A minibinder for a Streptomyces phosphotransferase

A cysteine in a loop marks one end of this site on the target, phosphoenolpyruvate--glycerone phosphotransferase from Streptomyces. From there, a largely nonpolar helical surface runs to a pair of glutamates and the tail of the chain. All structures and binding effects here come from computation, not measurement.

Target sequence: MTPLVGIVLVSHSAEIALGVKSLVEQLGCGRVVVATAGGTDDGRMGTSYSGVLDALRTADAGAGVLVLPDLGSSVLTARLVLEDHPGTHAVMADAPFVEGAVAATVTAASGADLSTVVKEAEEARHISKF

Starting binder, 79 residues: PSEEFKLIFISFLRKIFKAMREVNREYDDDDDDDDDDEAERRRNMYYYYFAKAIALFQENDEEELLKLFEEFEEAAENQ

Structure prediction before any mutation:
């Protein structure tokens, strides 16, 4: 079994992250592990350090992990986790949250490597809604 | 759905995304209003294929999905 690139969605809102996860898992046909880090168990806004670290470990099947923040403020917690764990095979992408997650998941589901998944996620900025 | 059907769907979505990105690169001349209308029409066409592909996959309708995929490839080549 060839491992696939995993996806971590980071948000201050658990509901936003879970909604996007539900969408992209269906489009990736359940082939790609998509984990979320967002909110607290009691529904408050926030992003926990341990939540991000747990999501990274859950999503890493051995081919690396793409990390997607919903807002620039979600980057701060994710960056700290990655800086504290430099052996983690993970890259944070600067991409639209929903469009990038879709592009990344479909690309990962095809068996592409991490650098390709990151590139496809970031290129989603060029997809206009109008 | 079979593993082969899943891989066909994934391939189709990847090609739709590639086509969508290429619209902006092909019509990156903002002096021509006809190019803007053509770009919008092509984006709408590709969003139609995206939405239809999802619907057919959810209904497990492989025959119609393959037919749609062939239609898409012809439409994209005739651009």
């Amino acid at each position: 079994m060839t491992p696939l690139v995993g996806i971590v969605l980071v948000s201050h809102s658990a509901e936003i992250a879970l909604g996007v996860k539900s969408l992209v898992e269906q489009l990736g046909c359940g082939r790609v592990v998509v984990a979320t880090a967002g909110g607290t168990d009691d529904g408050r806004m926030g992003t926990s350090y341990s939540g991000v670290l747990d999501a990274l470990r859950t999503a890493d099947a051995g081919a690396g992990v793409l990390v997607l923040p919903d807002l620039g403020s979600s980057v701060l917690t994710a960056r700290l986790v990655l800086e504290d764990h430099p052996g983690t095979h993970a890259v944070m992408a600067d991409a639209p949250f929903v469009e990038g997650a879709v592009a990344a998941t479909v690309t990962a589901a095809s068996g592409a490597d991490l650098s390709t998944v990151v590139k496809e996620a970031e290129e989603a900025r060029h997809i206009s809604k109008f | 759905p079979s593993e082969e059907f899943k891989l066909i769907f994934i391939s189709f979505l990847r090609k739709i995304f590639k086509a969508m990105r290429e619209v902006n690169r092909e019509y990156d001349d903002d002096d021509d209003d006809d190019d803007d209308d053509e770009a919008e029409r092509r984006r709408n066409m590709y969003y139609y294929y995206f939405a239809k592909a999802i619907a057919l996959f959810q209904e497990n309708d492989e025959e119609e999905l393959l037919k749609l995929f062939e239609e898409f490839e012809e439409a994209a080549e005739n651009q």

Every substitution is in the binder. Each variant is compared with the parent sequence, meaning the best design so far.

Q: Binder Leu7, in the first helix, only grazes target Arg31. Does Leu7→Met cost any predicted binding?

A: Yes, a great deal, and the parent stays. The variant has no reliably modelled position on the target. So light a contact does not explain the loss.

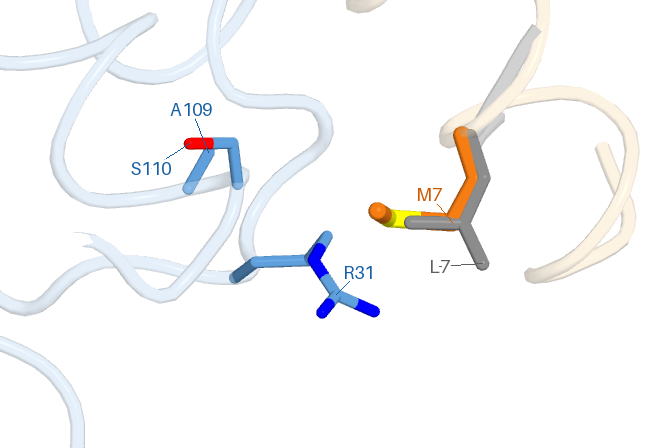
Leu7→Met overlaid on the parent pose near target Arg31, Ala109 and Ser110, with the old side chain gray, the new one orange and target residues blue. Dashes in these pictures mark polar contacts in a single prediction; the text follows the consensus of the predictions, so the two can differ.

Q: In the same helix, Phe9 rests on target Leu27 and Cys29, and Ile10 on target Cys29, Val106, Ala109 and Ser110. Is the target predicted to be bound less tightly after Phe9→Tyr with Ile10→Thr?

A: Yes, far less tightly, and both are dropped. No dependable complex emerges. Each adds a hydroxyl to a mostly nonpolar patch, which may be costly, but their effects cannot be separated.

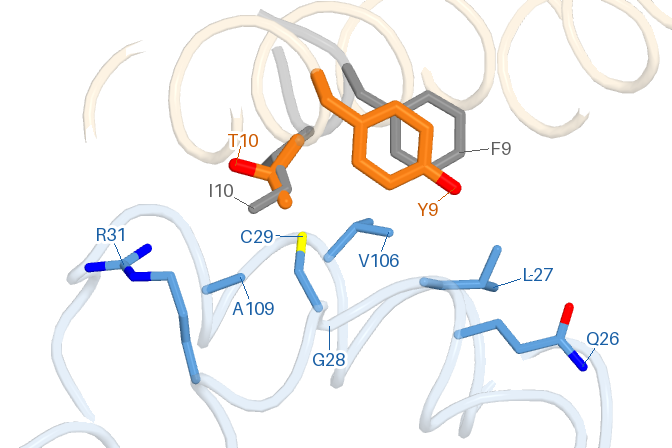
Phe9→Tyr and Ile10→Thr near target Leu27, Cys29 and Val106.

Q: Consider Arg25→Ala, at a first-helix residue that forms a salt bridge with target Glu123. Does it raise, lower or preserve predicted binding?

A: It lowers it sharply, so Arg25 stays. The binder's placement becomes uncertain. Alanine has neither charge nor reach, so the lost ion pair is a plausible cause.

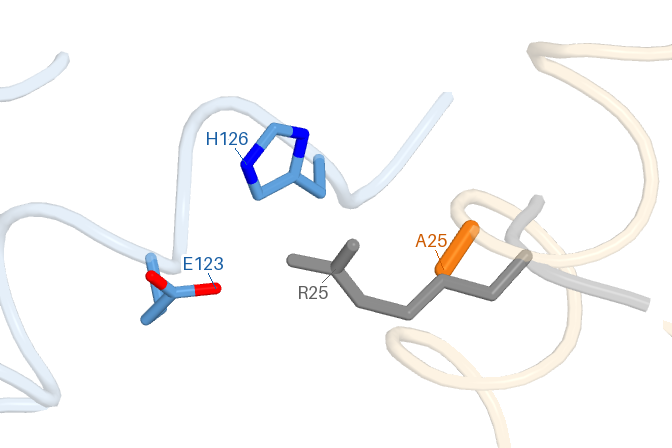
Arg25→Ala overlaid on the parent pose near target Glu123 and His126.

Q: Ile10 sits between target Cys29 and the helix carrying Val106. What verdict would you give Ile10→Val alone?

A: Very unfavourable: predicted binding falls steeply and Ile10 stays. Again no trustworthy pose appears. Valine is just one carbon smaller, which suggests this spot needs filling as well as nonpolar character.

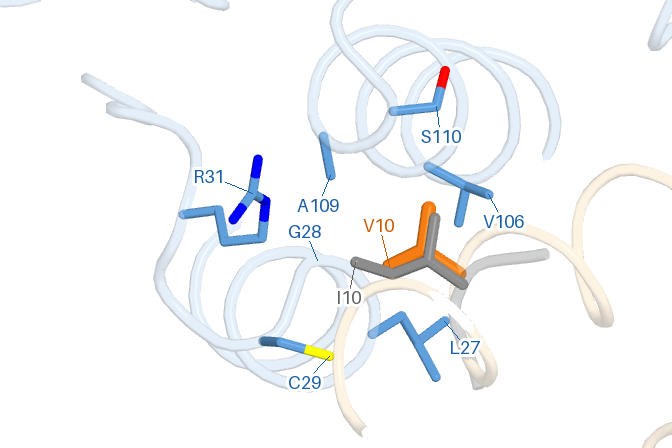
Ile10→Val near target Cys29, Val106, Ala109 and Ser110.

Q: Arg14, a turn further along, lies against target Val106, Thr107 and Ser110 and hydrogen-bonds to that serine. Up, down or flat: how does Arg14→Tyr affect predicted binding?

A: Down, and the parent stands. Tyrosine touches target Thr107 and Glu120 but leaves Val106 and Ser110. A rigid ring probably follows this surface less well than a flexible arginine.

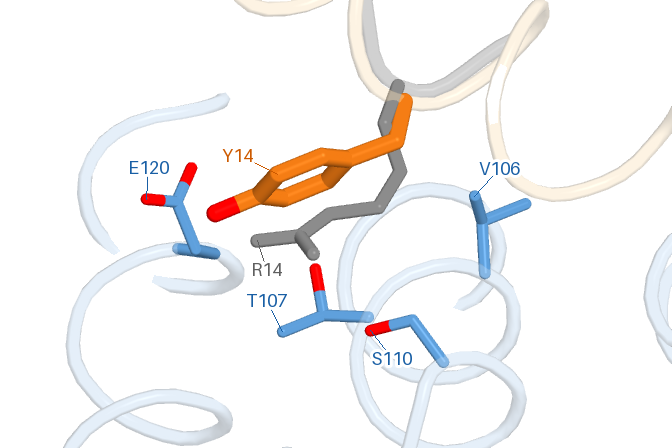
Arg14→Tyr near target Val106, Thr107, Ser110 and Glu120.

Q: First-helix Arg21 pairs with target Glu120 and leans on Glu123 and Ile127. Does the Arg21→Val variant show enhanced predicted affinity?

A: No, it is greatly diminished, and Arg21 stays. No convincing binding arrangement is found. Removing a positive charge beside the target's glutamates may hurt in this parent, though that need not make arginine essential.

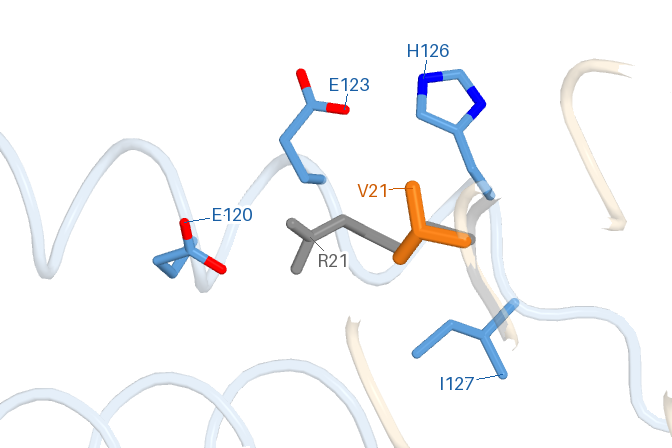
Arg21→Val overlaid on the parent pose near target Glu120, Glu123 and Ile127.

Q: Gln58, in the second helix, just brushes target Gln26. Does Gln58→Ser cost anything in predicted binding?

A: Yes, heavily, and it is discarded. The binder cannot be placed with confidence. The contacts offer no explanation, although serine's weaker preference for helices could contribute.

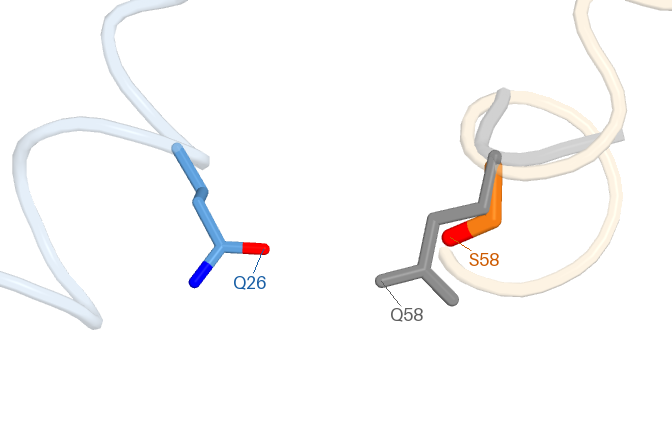
Gln58→Ser overlaid on the parent pose near target Gln26.

Q: Leu7 skims target Arg31, while Phe9 covers target Leu27 and Cys29. Is binding expected to be less tight after Leu7→Arg with Phe9→Met?

A: Yes, much less tight, and neither is kept. The pose is unresolved. A positive charge near target Arg31 and the loss of an aromatic ring are both suspects.

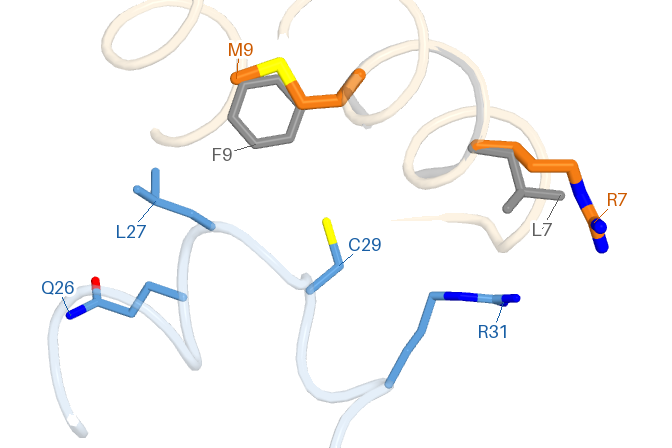
Leu7→Arg and Phe9→Met overlaid on the parent pose near target Leu27, Cys29 and Arg31.

Q: Consider Lys6→Glu, early in the first helix, where lysine lies against target Cys29. Does it raise, lower or preserve predicted binding?

A: It raises it, and this variant becomes the parent. Glu6 keeps the cysteine contact and adds a salt bridge to target Arg31, so repulsion has probably given way to attraction. Elsewhere, binder Phe17 gains target Glu99, binder Arg21 trades target Ile127 for His126, and binder Ile10 leaves target Ser110.

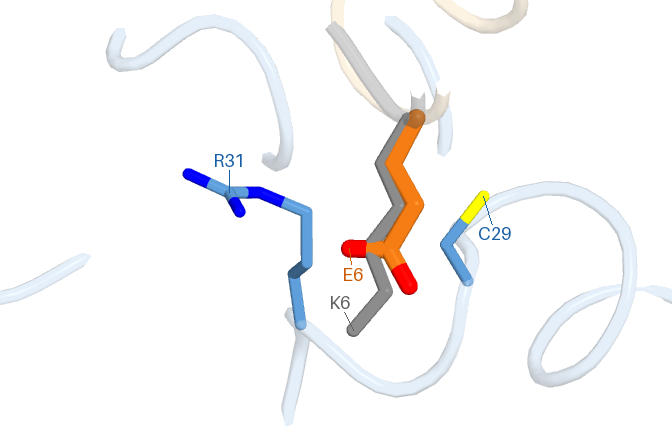
Lys6→Glu near target Cys29 and Arg31.

Q: Arg43, in the second helix, meets Ser128 and Phe130 in the target's tail. What verdict would you give Arg43→Thr?

A: Favourable: predicted binding goes up, and Thr43 joins the parent. It still touches target Phe130, which binder Glu40 now reaches too, though binder Asn24 loses a hydrogen bond to the target's His126 backbone. The smaller side chain may let the tail settle closer.

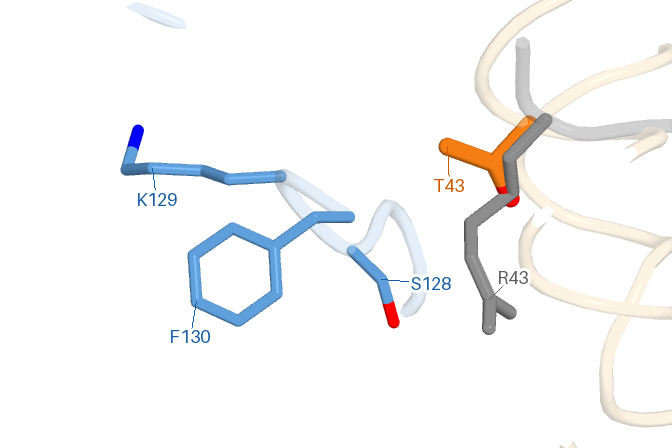
Arg43→Thr near target Ser128, Lys129 and Phe130.

Q: Glu6 now touches target Cys29 and pairs with Arg31. Up, down or flat: what does Glu6→Phe do to predicted binding?

A: Far down, so Glu6 stays. The ring spreads over target Gly28, Cys29, Arg31 and Ala109, but the salt bridge goes. Despite some gains elsewhere, binder Phe9 comes off target Leu27 and Cys29, and binder Leu7 off target Arg31. The added bulk seems to displace useful neighbours.

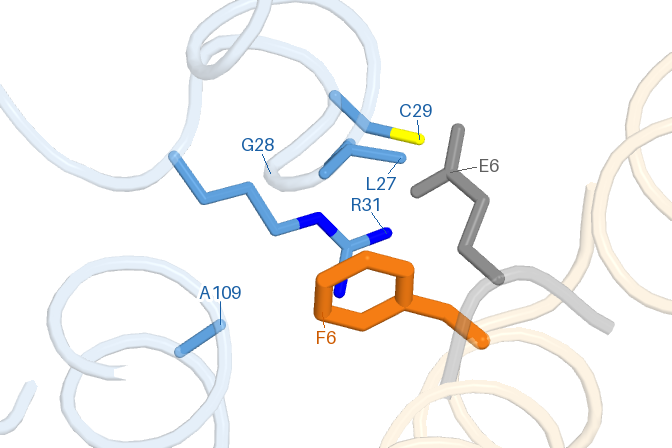
Glu6→Phe near target Gly28, Cys29, Arg31 and Ala109.

Q: Arg21 pairs with target Glu120 and touches Glu123, His126 and Ile127; second-helix Phe57 rests on target Cys29. Does Arg21→Thr with Phe57→Leu enhance predicted affinity?

A: No, it is comparable, and the parent remains. Thr21 retains target Glu123 and Ile127, and Leu57 retains the cysteine. Binder Arg14 gives up its hydrogen bond to target Ser110 and pairs with Glu120. That may compensate for the missing arginine, though the parent has also changed since valine was tried here.

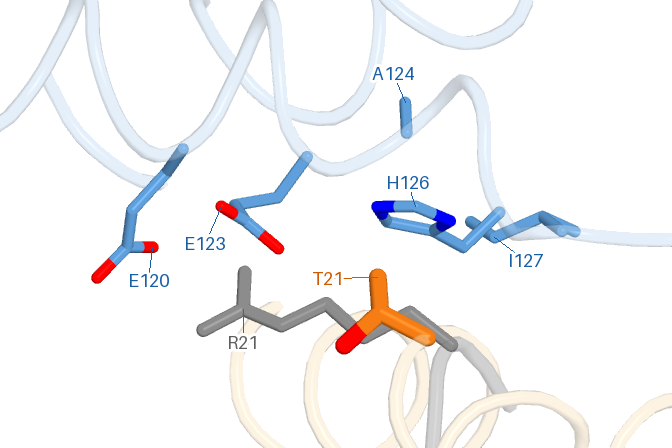
Arg21→Thr near target Glu120, Glu123 and Ile127.

Q: First-helix Phe17 contacts target Glu99, Val102, Ala103 and Ile127. Second-helix Tyr47 touches target Lys129 and hydrogen-bonds to the Ser128 backbone. Does Phe17→Leu with Tyr47→Trp cost any predicted binding?

A: No, it gains binding, and both enter the parent. Leu17 keeps the three nonpolar partners and leaves the glutamate. Trp47 packs against target Ile127 and hydrogen-bonds to the backbone of Ser128 and Lys129, while binder Arg14 loses its bond to target Ser110. The pair may fit around the isoleucine better, but neither can be credited alone.

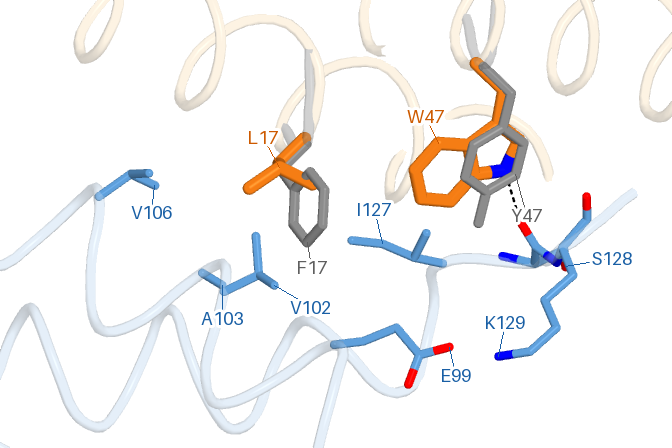
Phe17→Leu and Tyr47→Trp near target Val102, Ala103, Ile127, Ser128 and Lys129.

Q: Ser11, in the first helix, has no lasting contact with the target. Is predicted binding less tight after Ser11→Leu?

A: No, about equally tight, and Ser11 stays. Leucine finds no steady partner either, which probably explains the tie. Binder Glu3 exchanges its salt bridge with target Arg31 for a backbone hydrogen bond.

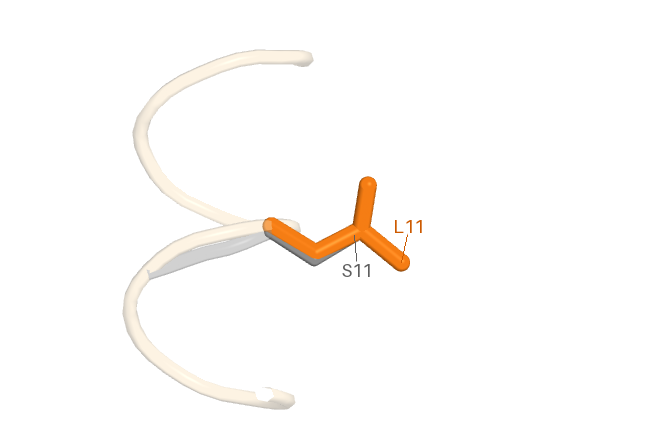
Close-up of Ser11→Leu, with no target residue near enough to draw.

Q: Consider Lys18→Leu, at a first-helix residue that forms a salt bridge with target Glu120. Does it raise, lower or preserve predicted binding?

A: It roughly preserves it, and the parent is unchanged. Leucine hardly reaches the glutamate. The bridge may be dispensable because binder Arg21 also serves that residue.

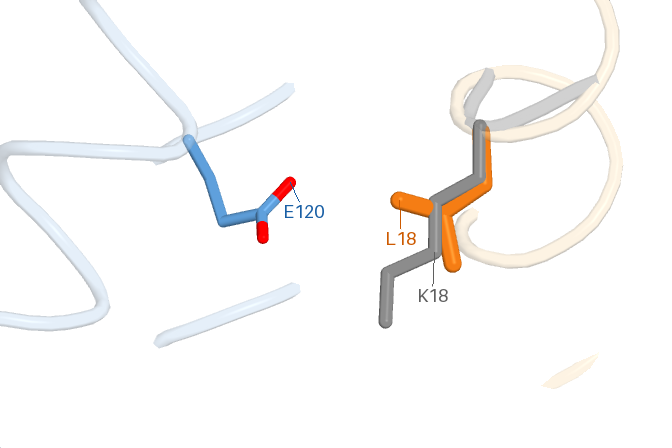
Lys18→Leu near target Glu120.

Q: Asn24, late in the first helix, hydrogen-bonds to target Ser128. What verdict would you give Asn24→His?

A: Neutral: predicted binding is about flat, and Asn24 stays. Histidine bonds to the same serine, so either polar side chain appears adequate.

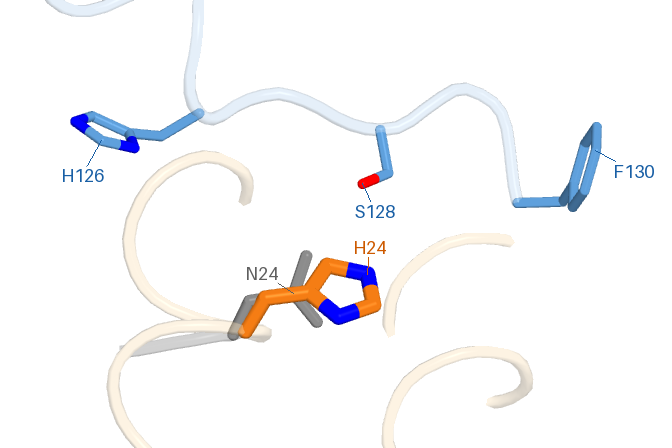
Asn24→His near target His126, Ser128 and Phe130.

Q: Binder Asp31 lies in a loop with no persistent target contact. Up, down or flat: how does Asp31→Glu, together with Asn24→His beside target Ser128, affect predicted binding?

A: Flat, and neither is adopted. His24 both bonds to and rests on the serine. Binder Glu31 keeps the same charge and finds no regular partner, so the interface seems little altered.

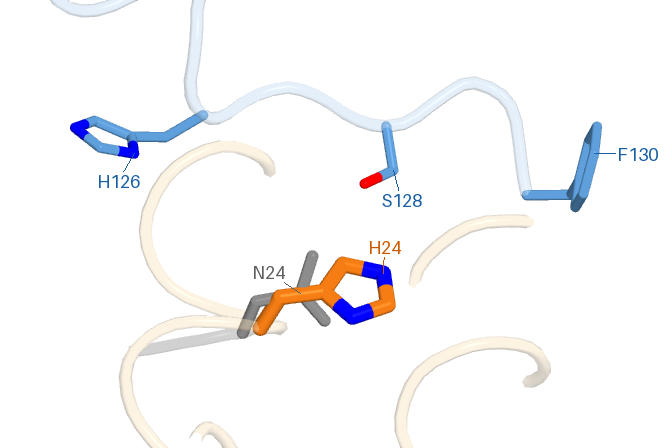
Asn24→His, from the paired variant, near target His126, Ser128 and Phe130.

Q: Lys18 pairs with target Glu120, and second-helix Glu40 lies against target Phe130. Does Lys18→Pro with Glu40→Asn enhance predicted affinity?

A: No, it is diminished, and both are dropped. Each new residue only skims its former partner. Binder Ile10 loses target Val106, while binder Arg14 regains target Ser110. Since leucine is tolerated at 18, helix distortion by proline is a likelier cause than the lost charge, but Asn40 may contribute.

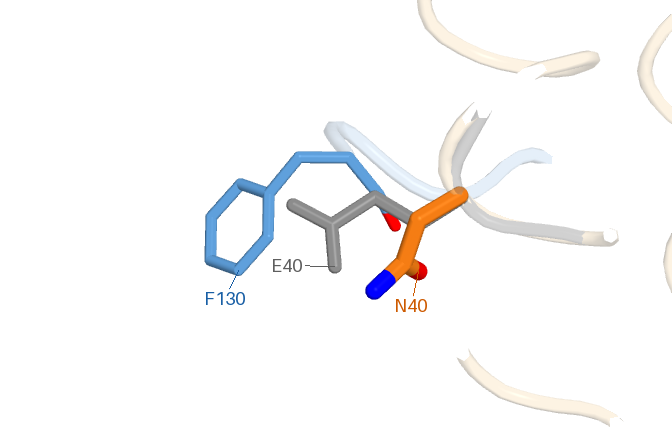
Glu40→Asn near target Phe130.

Q: Phe69, in the third helix, makes no sustained target contact. Does Phe69→Ile cost any predicted binding?

A: No, binding holds about level, and the parent stays. Isoleucine is also away from the interface, where one nonpolar residue can plausibly stand in for another.

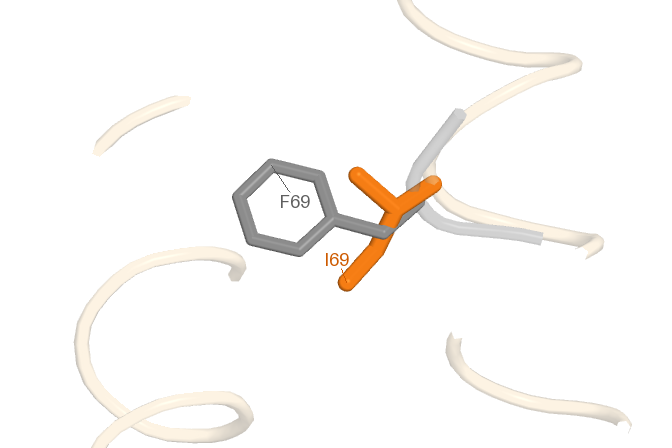
Close-up of Phe69→Ile, with no target residue within drawing range.

The best design carries Lys6→Glu, Phe17→Leu, Arg43→Thr and Tyr47→Trp. It is predicted to bind far better than the start, with a confidently modelled interface.

Final sequence: PSEEFELIFISFLRKILKAMREVNREYDDDDDDDDDDEAERRTNMYWYYFAKAIALFQENDEEELLKLFEEFEEAAENQ

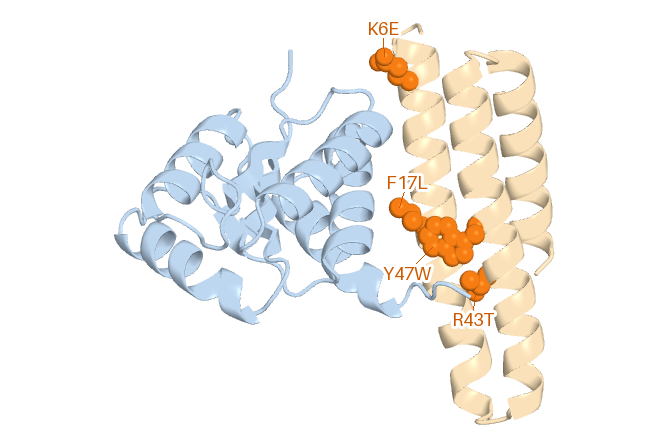
The final complex, with the target pale blue, the binder pale orange and side chains that differ from the start as orange spheres.

The predictions favor a nonpolar core on the binder's first helix. Phe9, Ile10 and Leu13 cover target Leu27, Cys29 and Val106, helped by binder Ile54 and Phe57, and even valine is too small at 10. At the target's tail, they favor a compact Thr43, a hydrogen-bonding residue at 24, and Leu17 with Trp47 around target Ile127.

At the edges, they favor complementary charge. Glutamate does best of the residues tried at binder position 6, near target Arg31, although its salt bridge does not persist in the final model. Binder Arg25 suits target Glu123, while target Glu120 can be served from binder position 14, 18 or 21.

The predictions argue against aromatic rings at binder positions 6 and 14, and more tentatively against hydroxyls in the core or proline within the first helix. They also favor leaving binder Leu7 and Gln58 alone, light as their contacts are.